Engineer: The target is a MarR family DNA-binding transcriptional regulator from Betaproteobacteria: MNFLPTLKNLVLTYQSFEQYSAPHIKSMGLTMTQFDVIATLGNQPPMTCKDLGDKTLVTKGTLTGVLERLHDKGIIHRSVNQADARSQMIGLTKKGQQLFEKVFPEHLQHLEKAFGQLSKQDLNELTNALQKLRAVFINQ

The starting nanobody, numbered sequentially, is: QVQLQESGGGLVQAGGSLRLSCAASGSISNFFTMGWYRQAPGKQREFVAISTYVGTEYAGSVKGRFTISRDNAKNTVYLQMNSLEPEDTAVYYCNVIRWWWEYWGQGTQVTVSA

Predicted complex (target, then binder):
Amino acid sequence: MNFLPTLKNLVLTYQSFEQYSAPHIKSMGLTMTQFDVIATLGNQPPMTCKDLGDKTLVTKGTLTGVLERLHDKGIIHRSVNQADARSQMIGLTKKGQQLFEKVFPEHLQHLEKAFGQLSKQDLNELTNALQKLRAVFINQ
Amino acid sequence: QVQLQESGGGLVQAGGSLRLSCAASGSISNFFTMGWYRQAPGKQREFVAISTYVGTEYAGSVKGRFTISRDNAKNTVYLQMNSLEPEDTAVYYCNVIRWWWEYWGQGTQVTVSA
Repeated sequence: MNFLPTLKNLVLTYQSFEQYSAPHIKSMGLTMTQFDVIATLGNQPPMTCKDLGDKTLVTKGTLTGVLERLHDKGIIHRSVNQADARSQMIGLTKKGQQLFEKVFPEHLQHLEKAFGQLSKQDLNELTNALQKLRAVFINQ
Repeated sequence: QVQLQESGGGLVQAGGSLRLSCAASGSISNFFTMGWYRQAPGKQREFVAISTYVGTEYAGSVKGRFTISRDNAKNTVYLQMNSLEPEDTAVYYCNVIRWWWEYWGQGTQVTVSA
């Protein structure tokens, strides 16, 4: 069973995506991880750090460090969770919401220039194939 | 976090019209991808229409007959269905995609009689 071409293309595909996406996000003053947090929080009421971690795709970095940098930039605020004083609620500031409204549609438009070259059928087939592949690793 | 409730389905004769509504429990905006899908008995759920910040897109079988629209002030997305055919009979589902999250409604039945 020869899976090595599949593995190669998985790695190359992500690297190509990152090389396409990250510079555009950087030109707007953000890292990919910061962008994910902002995109997740936009137009949302504050949420717990756990909920935010579950809703972002921050896989290896610490969410705490990303949140600290965003807080220092005045993009997010932290407040007491009245239901559990040991946890914090995280939300966008007014500045953060304005940033979201600017950068989120610009980056989606940037991604559309690439993904729009694929048909809806192509995207469905790719999504299904990636989900099938991911399931092989989760079931270990 | 976003809950979706469809309404406006029912029984209609071929050639008739229906307007589906999908009320969202949270704020929506033009940045959200909003769409309608349908599932006929014994078939897979299929794409009907989407509205994104760049425009709208329709399945070929409904193009020219169906129109998706939204009212962000009412947190509601609509599907105007004209010139209905028996093949349009299905449960219609509202769908919202915001970044990584996808939300589905419970569905509303549309039945088109000959």

Analyst: All structures and binding effects here are computed predictions, not measurements.

Engineer: The first candidate gives the binder tryptophan in place of Tyr53, serine in place of Arg98 and arginine in place of Tyr103. Tyr53 contacts target Leu108 and Gln109, Arg98 hydrogen-bonds to the target backbone at Ala39, Thr40 and Gly42, and Tyr103 has no steady partner. Is binding tightened or loosened?

Analyst: Loosened, by prediction, with no reliable placement. Serine may be too short for those backbone bonds.

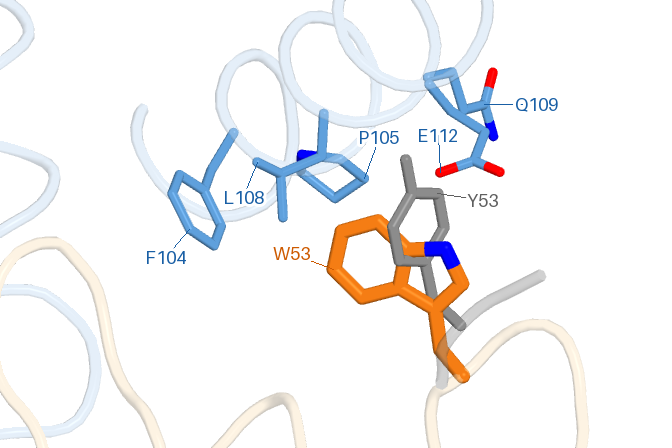
Tryptophan in place of Tyr53 near target Leu108 and Gln109, with the old side chain gray, the new orange and target residues blue. The close-ups each come from a single predicted structure, whose polar contacts are dashed; the text goes by what most predictions agree on, which may be fewer bonds.

Engineer: Take valine in place of Arg98, histidine in place of Trp99 and asparagine in place of Trp101, all in CDR3. Trp99 lies against target Phe35, Ala39, Phe104 and Leu108 and hydrogen-bonds to Asp36; Trp101 holds target Lys55. Is this predicted to strengthen or weaken binding?

Analyst: Predicted to weaken it greatly. The docking is uncertain, but histidine probably covers that hydrophobic patch poorly.

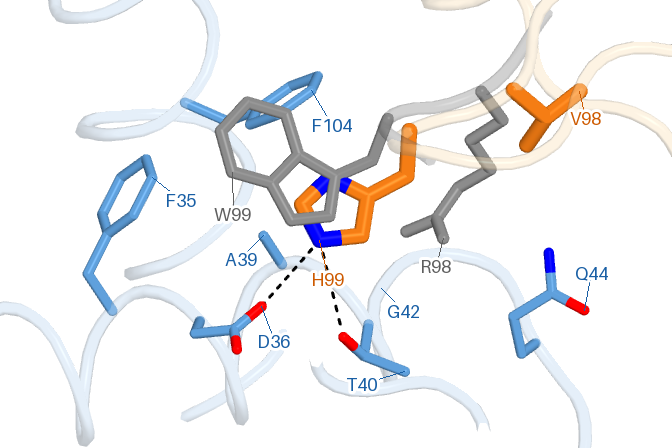
Histidine in place of Trp99 and valine in place of Arg98, near target Phe35, Asp36 and Ala39.

Engineer: I'm considering ordering tyrosine in place of Phe31, isoleucine in place of Arg98 and phenylalanine in place of Trp100. Phe31 touches target Phe100, Glu101, Phe104 and Pro105; Trp100 hydrogen-bonds to target Asp36 and meets Thr56 and Leu57. Better or worse than the best design so far?

Analyst: Worse; predicted binding drops. Tyr31 meets target Pro105 and Leu108, Ile98 loses steady contact, and the new phenylalanine keeps only target Leu57. Losing side-chain hydrogen-bond donors at 98 and 100 likely hurts.

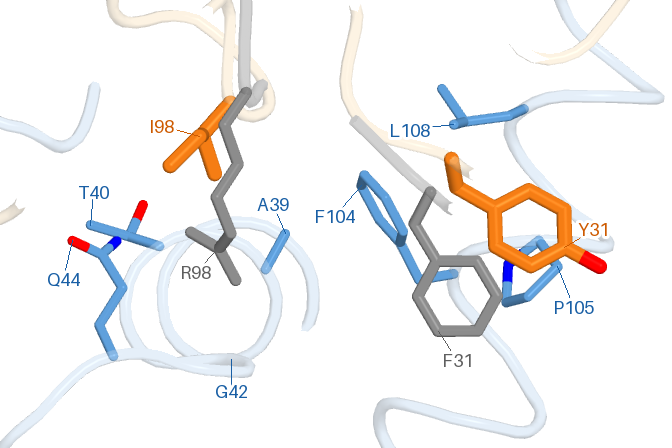
Tyrosine in place of Phe31 and isoleucine in place of Arg98, near target Pro105 and Gln44.

Engineer: Does binding tighten or loosen with asparagine in place of Ser29, leucine in place of Arg98 and glycine in place of Tyr103? Ser29, in CDR1, hydrogen-bonds to target Asn43.

Analyst: It loosens, as modelled. Asn29 keeps that bond, but Leu98 only rests against target Gln44, again suggesting the backbone bonds matter.

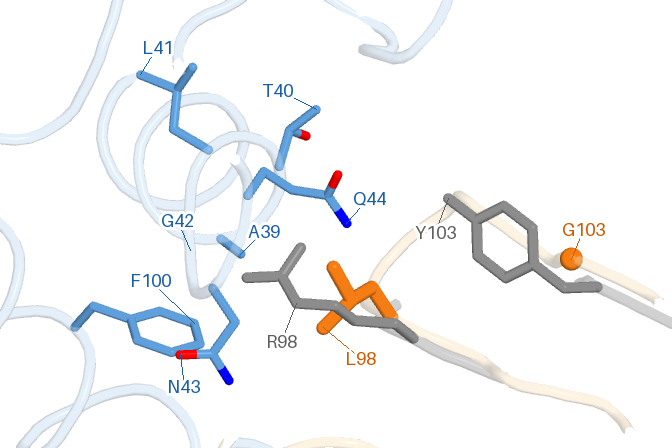
Leucine in place of Arg98 and glycine in place of Tyr103, with target Ala39 through Gln44.

Engineer: Would glutamate in place of Tyr53 and leucine in place of Trp99 strengthen or weaken binding? Both old rings touch target Leu108.

Analyst: They're predicted to weaken it sharply, leaving no dependable arrangement. Removing both rings plausibly sacrifices too much hydrophobic contact.

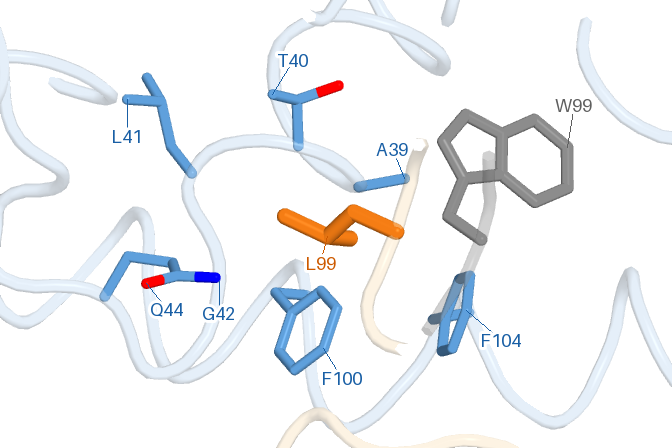
Leucine in place of Trp99, overlaid on the earlier pose, near target Ala39 and Phe104.

Engineer: Is tyrosine in place of Ser29 with serine in place of Phe32 better or worse? Ser29 bonds to target Asn43, which Phe32 only grazes.

Analyst: Neither; predicted binding is about the same. Neither replacement makes steady contact, so the old contacts seem dispensable in this pose.

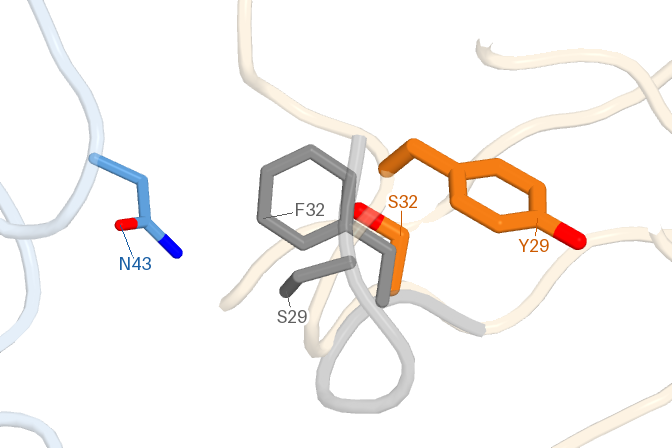
Tyrosine in place of Ser29 and serine in place of Phe32, near target Asn43.

Engineer: Consider glycine in place of Ser29, leucine in place of Phe31 and valine in place of Trp100. The originals reach target Asn43, Phe104 and Asp36, respectively. Tightened or loosened?

Analyst: Much loosened, by prediction, with no trustworthy pose. Since Ser29 seems dispensable, I suspect the lost aromatic rings.

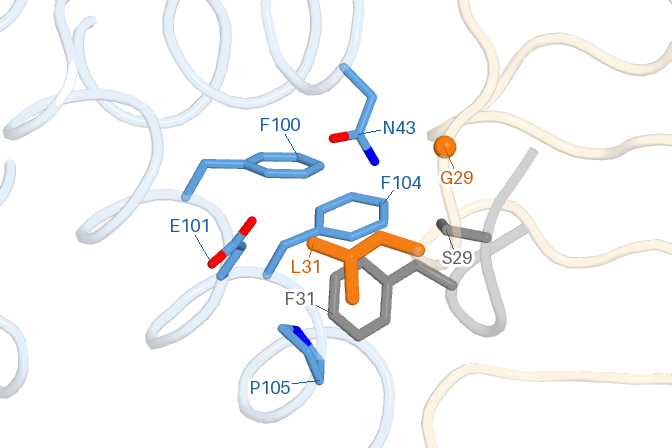
Leucine in place of Phe31 and glycine in place of Ser29, near target Phe104 and Asn43.

Engineer: What about asparagine in place of Arg98 and phenylalanine in place of both Trp99 and Trp101? Those residues hydrogen-bond around target Ala39, Asp36 and Lys55. Stronger or weaker?

Analyst: Predicted to be far weaker, and the placement is unclear. Phenylalanine lacks tryptophan's ring NH, so aromatic character alone may not suffice.

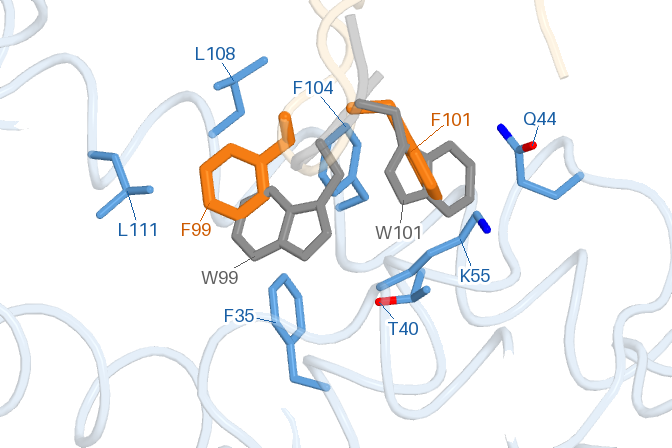
Phenylalanine in place of Trp99 and Trp101, near target Phe35 and Lys55.

Engineer: Should I order tyrosine in place of Phe31, histidine in place of Tyr53 and phenylalanine in place of Trp99? The originals cover the target helix around Phe104 and Leu108.

Analyst: Expected binding is far worse, with no convincing pose. Every candidate replacing Trp99 so far falls steeply, though none isolates it.

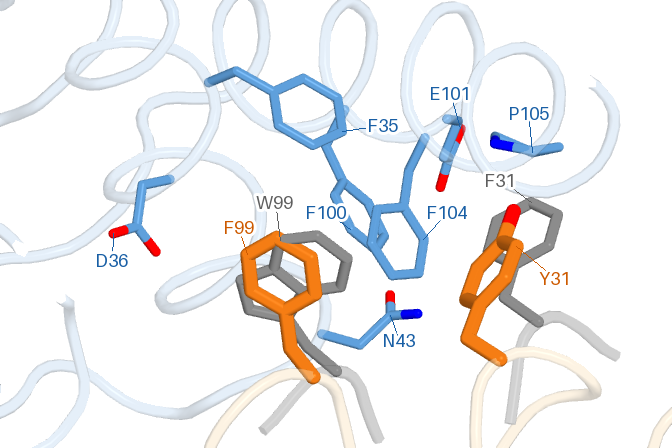
Phenylalanine in place of Trp99 and tyrosine in place of Phe31, near target Asp36 and Phe104.

Engineer: Take glycine in place of Ser27, tyrosine in place of Phe32 and histidine in place of Arg98. Ser27 has no steady partner, Phe32 brushes target Asn43, and Arg98 bonds to the target backbone. Tightened or loosened?

Analyst: Tightened, by prediction; this becomes the best design so far. The pose shifts. His98 bonds to the backbone of target Ala39 and Gly42 and lies against target Phe100. Tyr32 covers target Phe104 and Leu108, while Phe31 leaves target Phe100 and Phe104. Binder Ile28 meets target Gln44, and Ser29's backbone bonds to target Asn43. Histidine may usefully combine a donor with a ring, and glycine may let CDR1 settle, but the credit can't be divided.

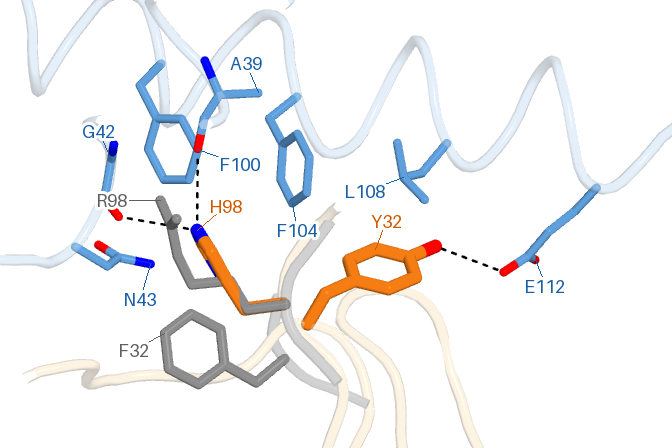
Histidine in place of Arg98 and tyrosine in place of Phe32, near target Ala39, Gly42 and Phe104.

Engineer: On that design, do glycine in place of Ser29, aspartate in place of Glu57 and tyrosine in place of His98 strengthen or weaken binding? Ser29 holds target Asn43, Glu57 salt-bridges target Lys120, and His98 bonds to target Ala39 and Gly42.

Analyst: They're predicted to weaken it. Asp57 and Tyr98 preserve those interactions, but Gly29 only skims target Asn43. A floppier CDR1 may be responsible.

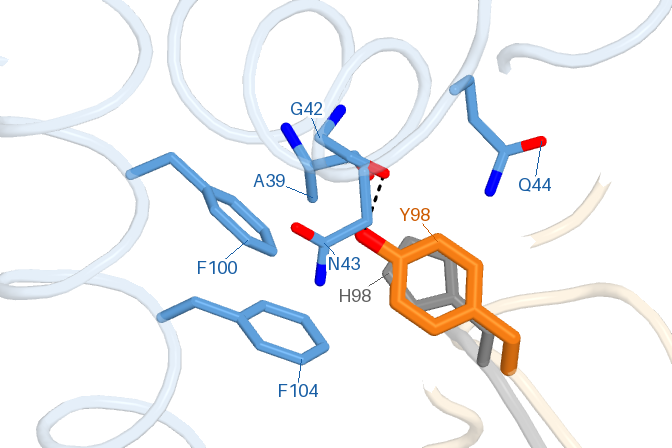
Tyrosine in place of His98, near target Ala39, Gly42 and Phe100.

Engineer: Is a candidate with serine in place of Thr33, leucine in place of Tyr58 and valine in place of Trp100 better or worse? Only Trp100 makes steady contact, with target Asp36 and Leu57.

Analyst: Worse; predicted binding drops. Val100 still touches target Leu57 but cannot hydrogen-bond to Asp36, a likely cost.

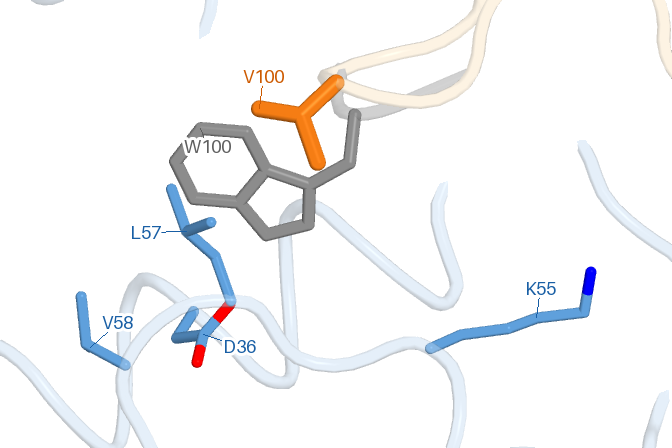
Valine in place of Trp100, near target Asp36 and Leu57.

Engineer: With asparagine in place of Gly27 and leucine in place of Tyr32, is binding tightened or loosened? Gly27 skims target Asn43 through Pro45; Tyr32 covers target Phe104 and Leu108.

Analyst: Greatly loosened, as computed. Leu32 finds no steady partner, and binder Ile28 and Ser29 lose their hold on target Gln44 and Asn43. Tyrosine's ring may brace CDR1, though Asn27 could also disturb it.

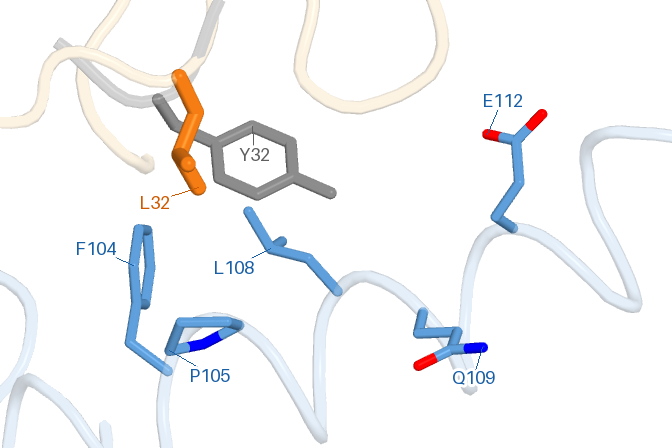
Leucine in place of Tyr32, near target Phe104 and Leu108.

Engineer: Do tryptophan in place of Tyr53 and glutamine in place of Trp101 strengthen or weaken binding? Tyr53, in CDR2, now touches target Pro105, and Trp101 leans on target Lys55.

Analyst: They're predicted to strengthen it, and both carry forward. Trp53 spans target Phe100, Phe104 and Pro105, while Gln101 adds a hydrogen bond to target Lys55's backbone. Either could help. Trp53 also appears in the first candidate, so its value may depend on the shifted pose or its companions.

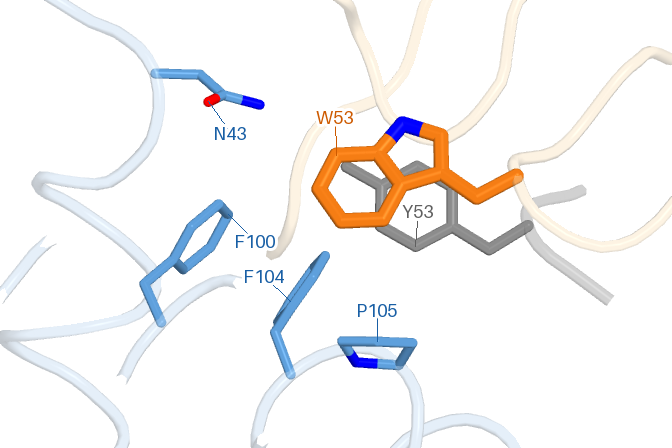
Tryptophan in place of Tyr53, near target Phe100, Phe104 and Pro105.

Engineer: Would serine in place of Gly27, threonine in place of Ser29 and serine in place of Thr33 be better or worse to order? Gly27 skims the target's Asn43 loop, Ser29 bonds to its backbone, and Thr33 has no steady partner.

Analyst: Neither, by prediction, so the best design so far stays. Ser27 meets target Pro45 and Thr29 preserves the bonds, suggesting small residues are tolerated here.

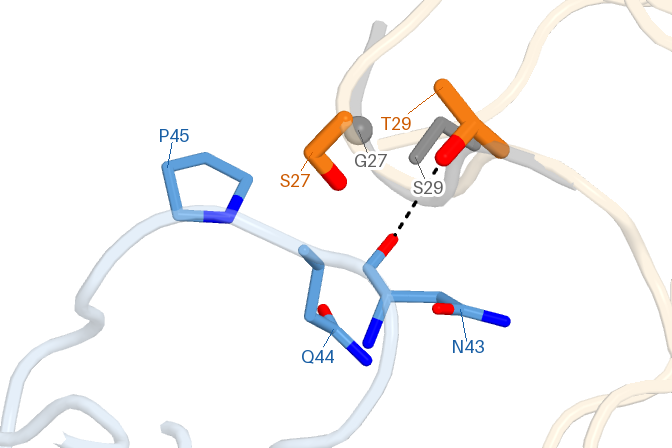
Serine in place of Gly27 and threonine in place of Ser29, near target Asn43 and Pro45.

Engineer: Consider proline in place of Ser29, threonine in place of Val54 and leucine in place of Glu57. Ser29 bonds to target Asn43, Val54 grazes target Gln109, and Glu57 pairs with target Lys120. Tightened or loosened?

Analyst: Substantially loosened, as modelled. Thr54 gains a hydrogen bond to target Glu112, but the Asn43 bonds and the salt bridge disappear. Proline has no backbone NH and leucine no charge, which probably explains those losses.

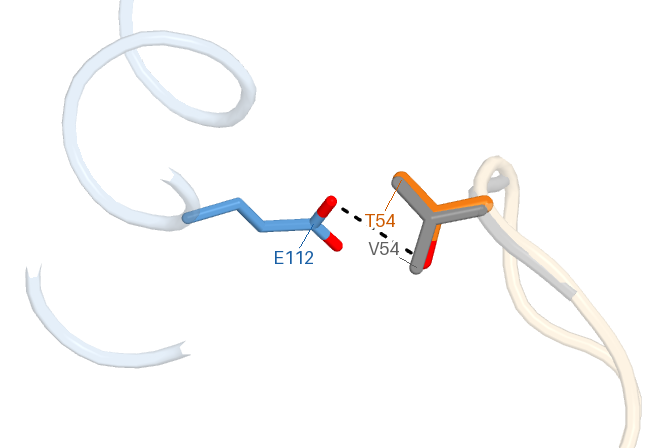
Threonine in place of Val54 near target Glu112, with the old binder overlaid on the new pose.

Engineer: Do serine in place of Gly27, tyrosine in place of Trp53 and threonine in place of Val54 strengthen or weaken binding? Gly27 and Val54 make glancing contacts; Trp53 covers target Phe100, Phe104 and Pro105.

Analyst: They're predicted to weaken it severely. Tyr53 sits against target Pro105, Leu108 and Gln109, away from the phenylalanines, and CDR1 loses its bonds to target Asn43. The smaller ring may contribute, but Thr54, here touching target Glu112, accompanies two steep drops.

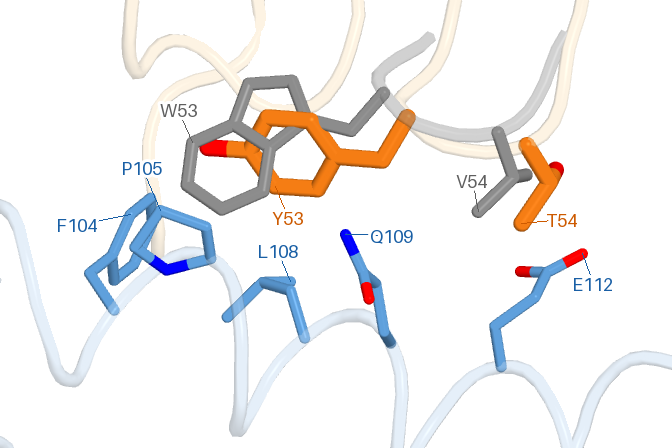
Tyrosine in place of Trp53 and threonine in place of Val54, near target Pro105 and Glu112, with the old binder overlaid on the new pose.

Engineer: Is leucine in place of Gly27, serine in place of Tyr32 and tyrosine in place of Trp99 better or worse? Gly27 skims target Asn43, and both rings touch target Phe104 and Leu108.

Analyst: Far worse in predicted binding. The pose shifts: Tyr99 still bonds to target Asp36 but misses Leu108, Ser32 has no steady contact, and CDR1's bonds to target Asn43 vanish. Serine at 32 seems harmless in the starting pose, so any need for a ring there probably depends on the pose.

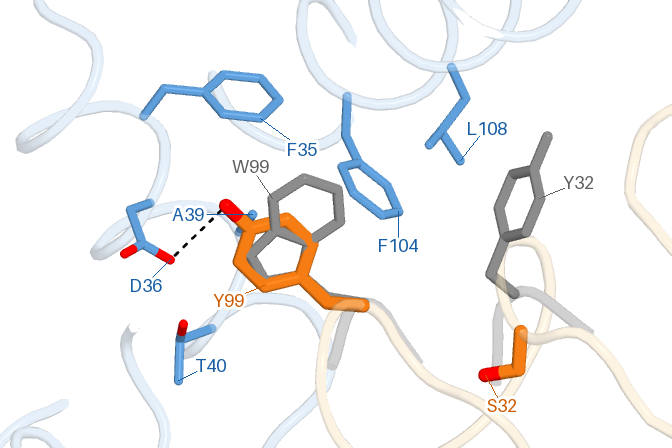
Tyrosine in place of Trp99 and serine in place of Tyr32, near target Asp36, Phe104 and Leu108.

Engineer: Which design is best overall?

Analyst: The one with Gly27, Tyr32, Trp53, His98 and Gln101, confidently modelled and predicted to bind far better than the start: QVQLQESGGGLVQAGGSLRLSCAASGGISNFYTMGWYRQAPGKQREFVAISTWVGTEYAGSVKGRFTISRDNAKNTVYLQMNSLEPEDTAVYYCNVIHWWQEYWGQGTQVTVSA

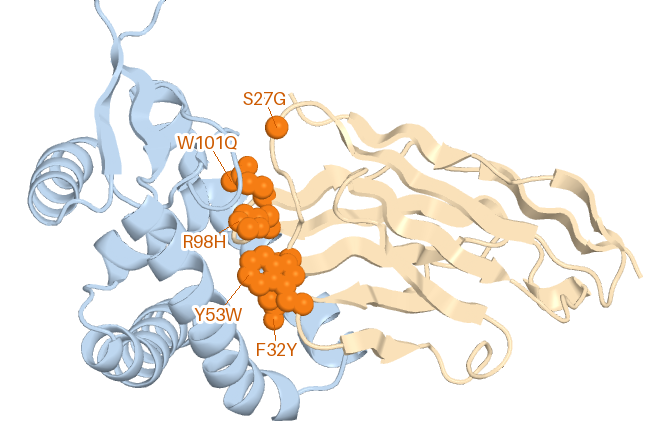
The final complex, with the target pale blue, the binder pale orange and changed side chains as orange spheres.

Engineer: What does this target want from a binder?

Analyst: The predictions favor aromatic binder residues, Tyr32, Trp53 and Trp99, over the target's hydrophobic surface around Phe100, Phe104 and Leu108. They favor hydrogen-bond donors too: binder Trp99 and Trp100 for target Asp36, His98 for the target backbone at Ala39 and Gly42, and Gln101 for the backbone of target Lys55. Small residues at binder positions 27 and 29 suit the target's Asn43 loop, and an acid at 57 complements target Lys120.

They disfavor replacing binder Trp99 or Trp100, aliphatic residues at 98, shrinking Tyr32 or Trp53, glycine or proline at 29, and threonine at 54. Every candidate combines mutations, so these individual preferences remain inferences.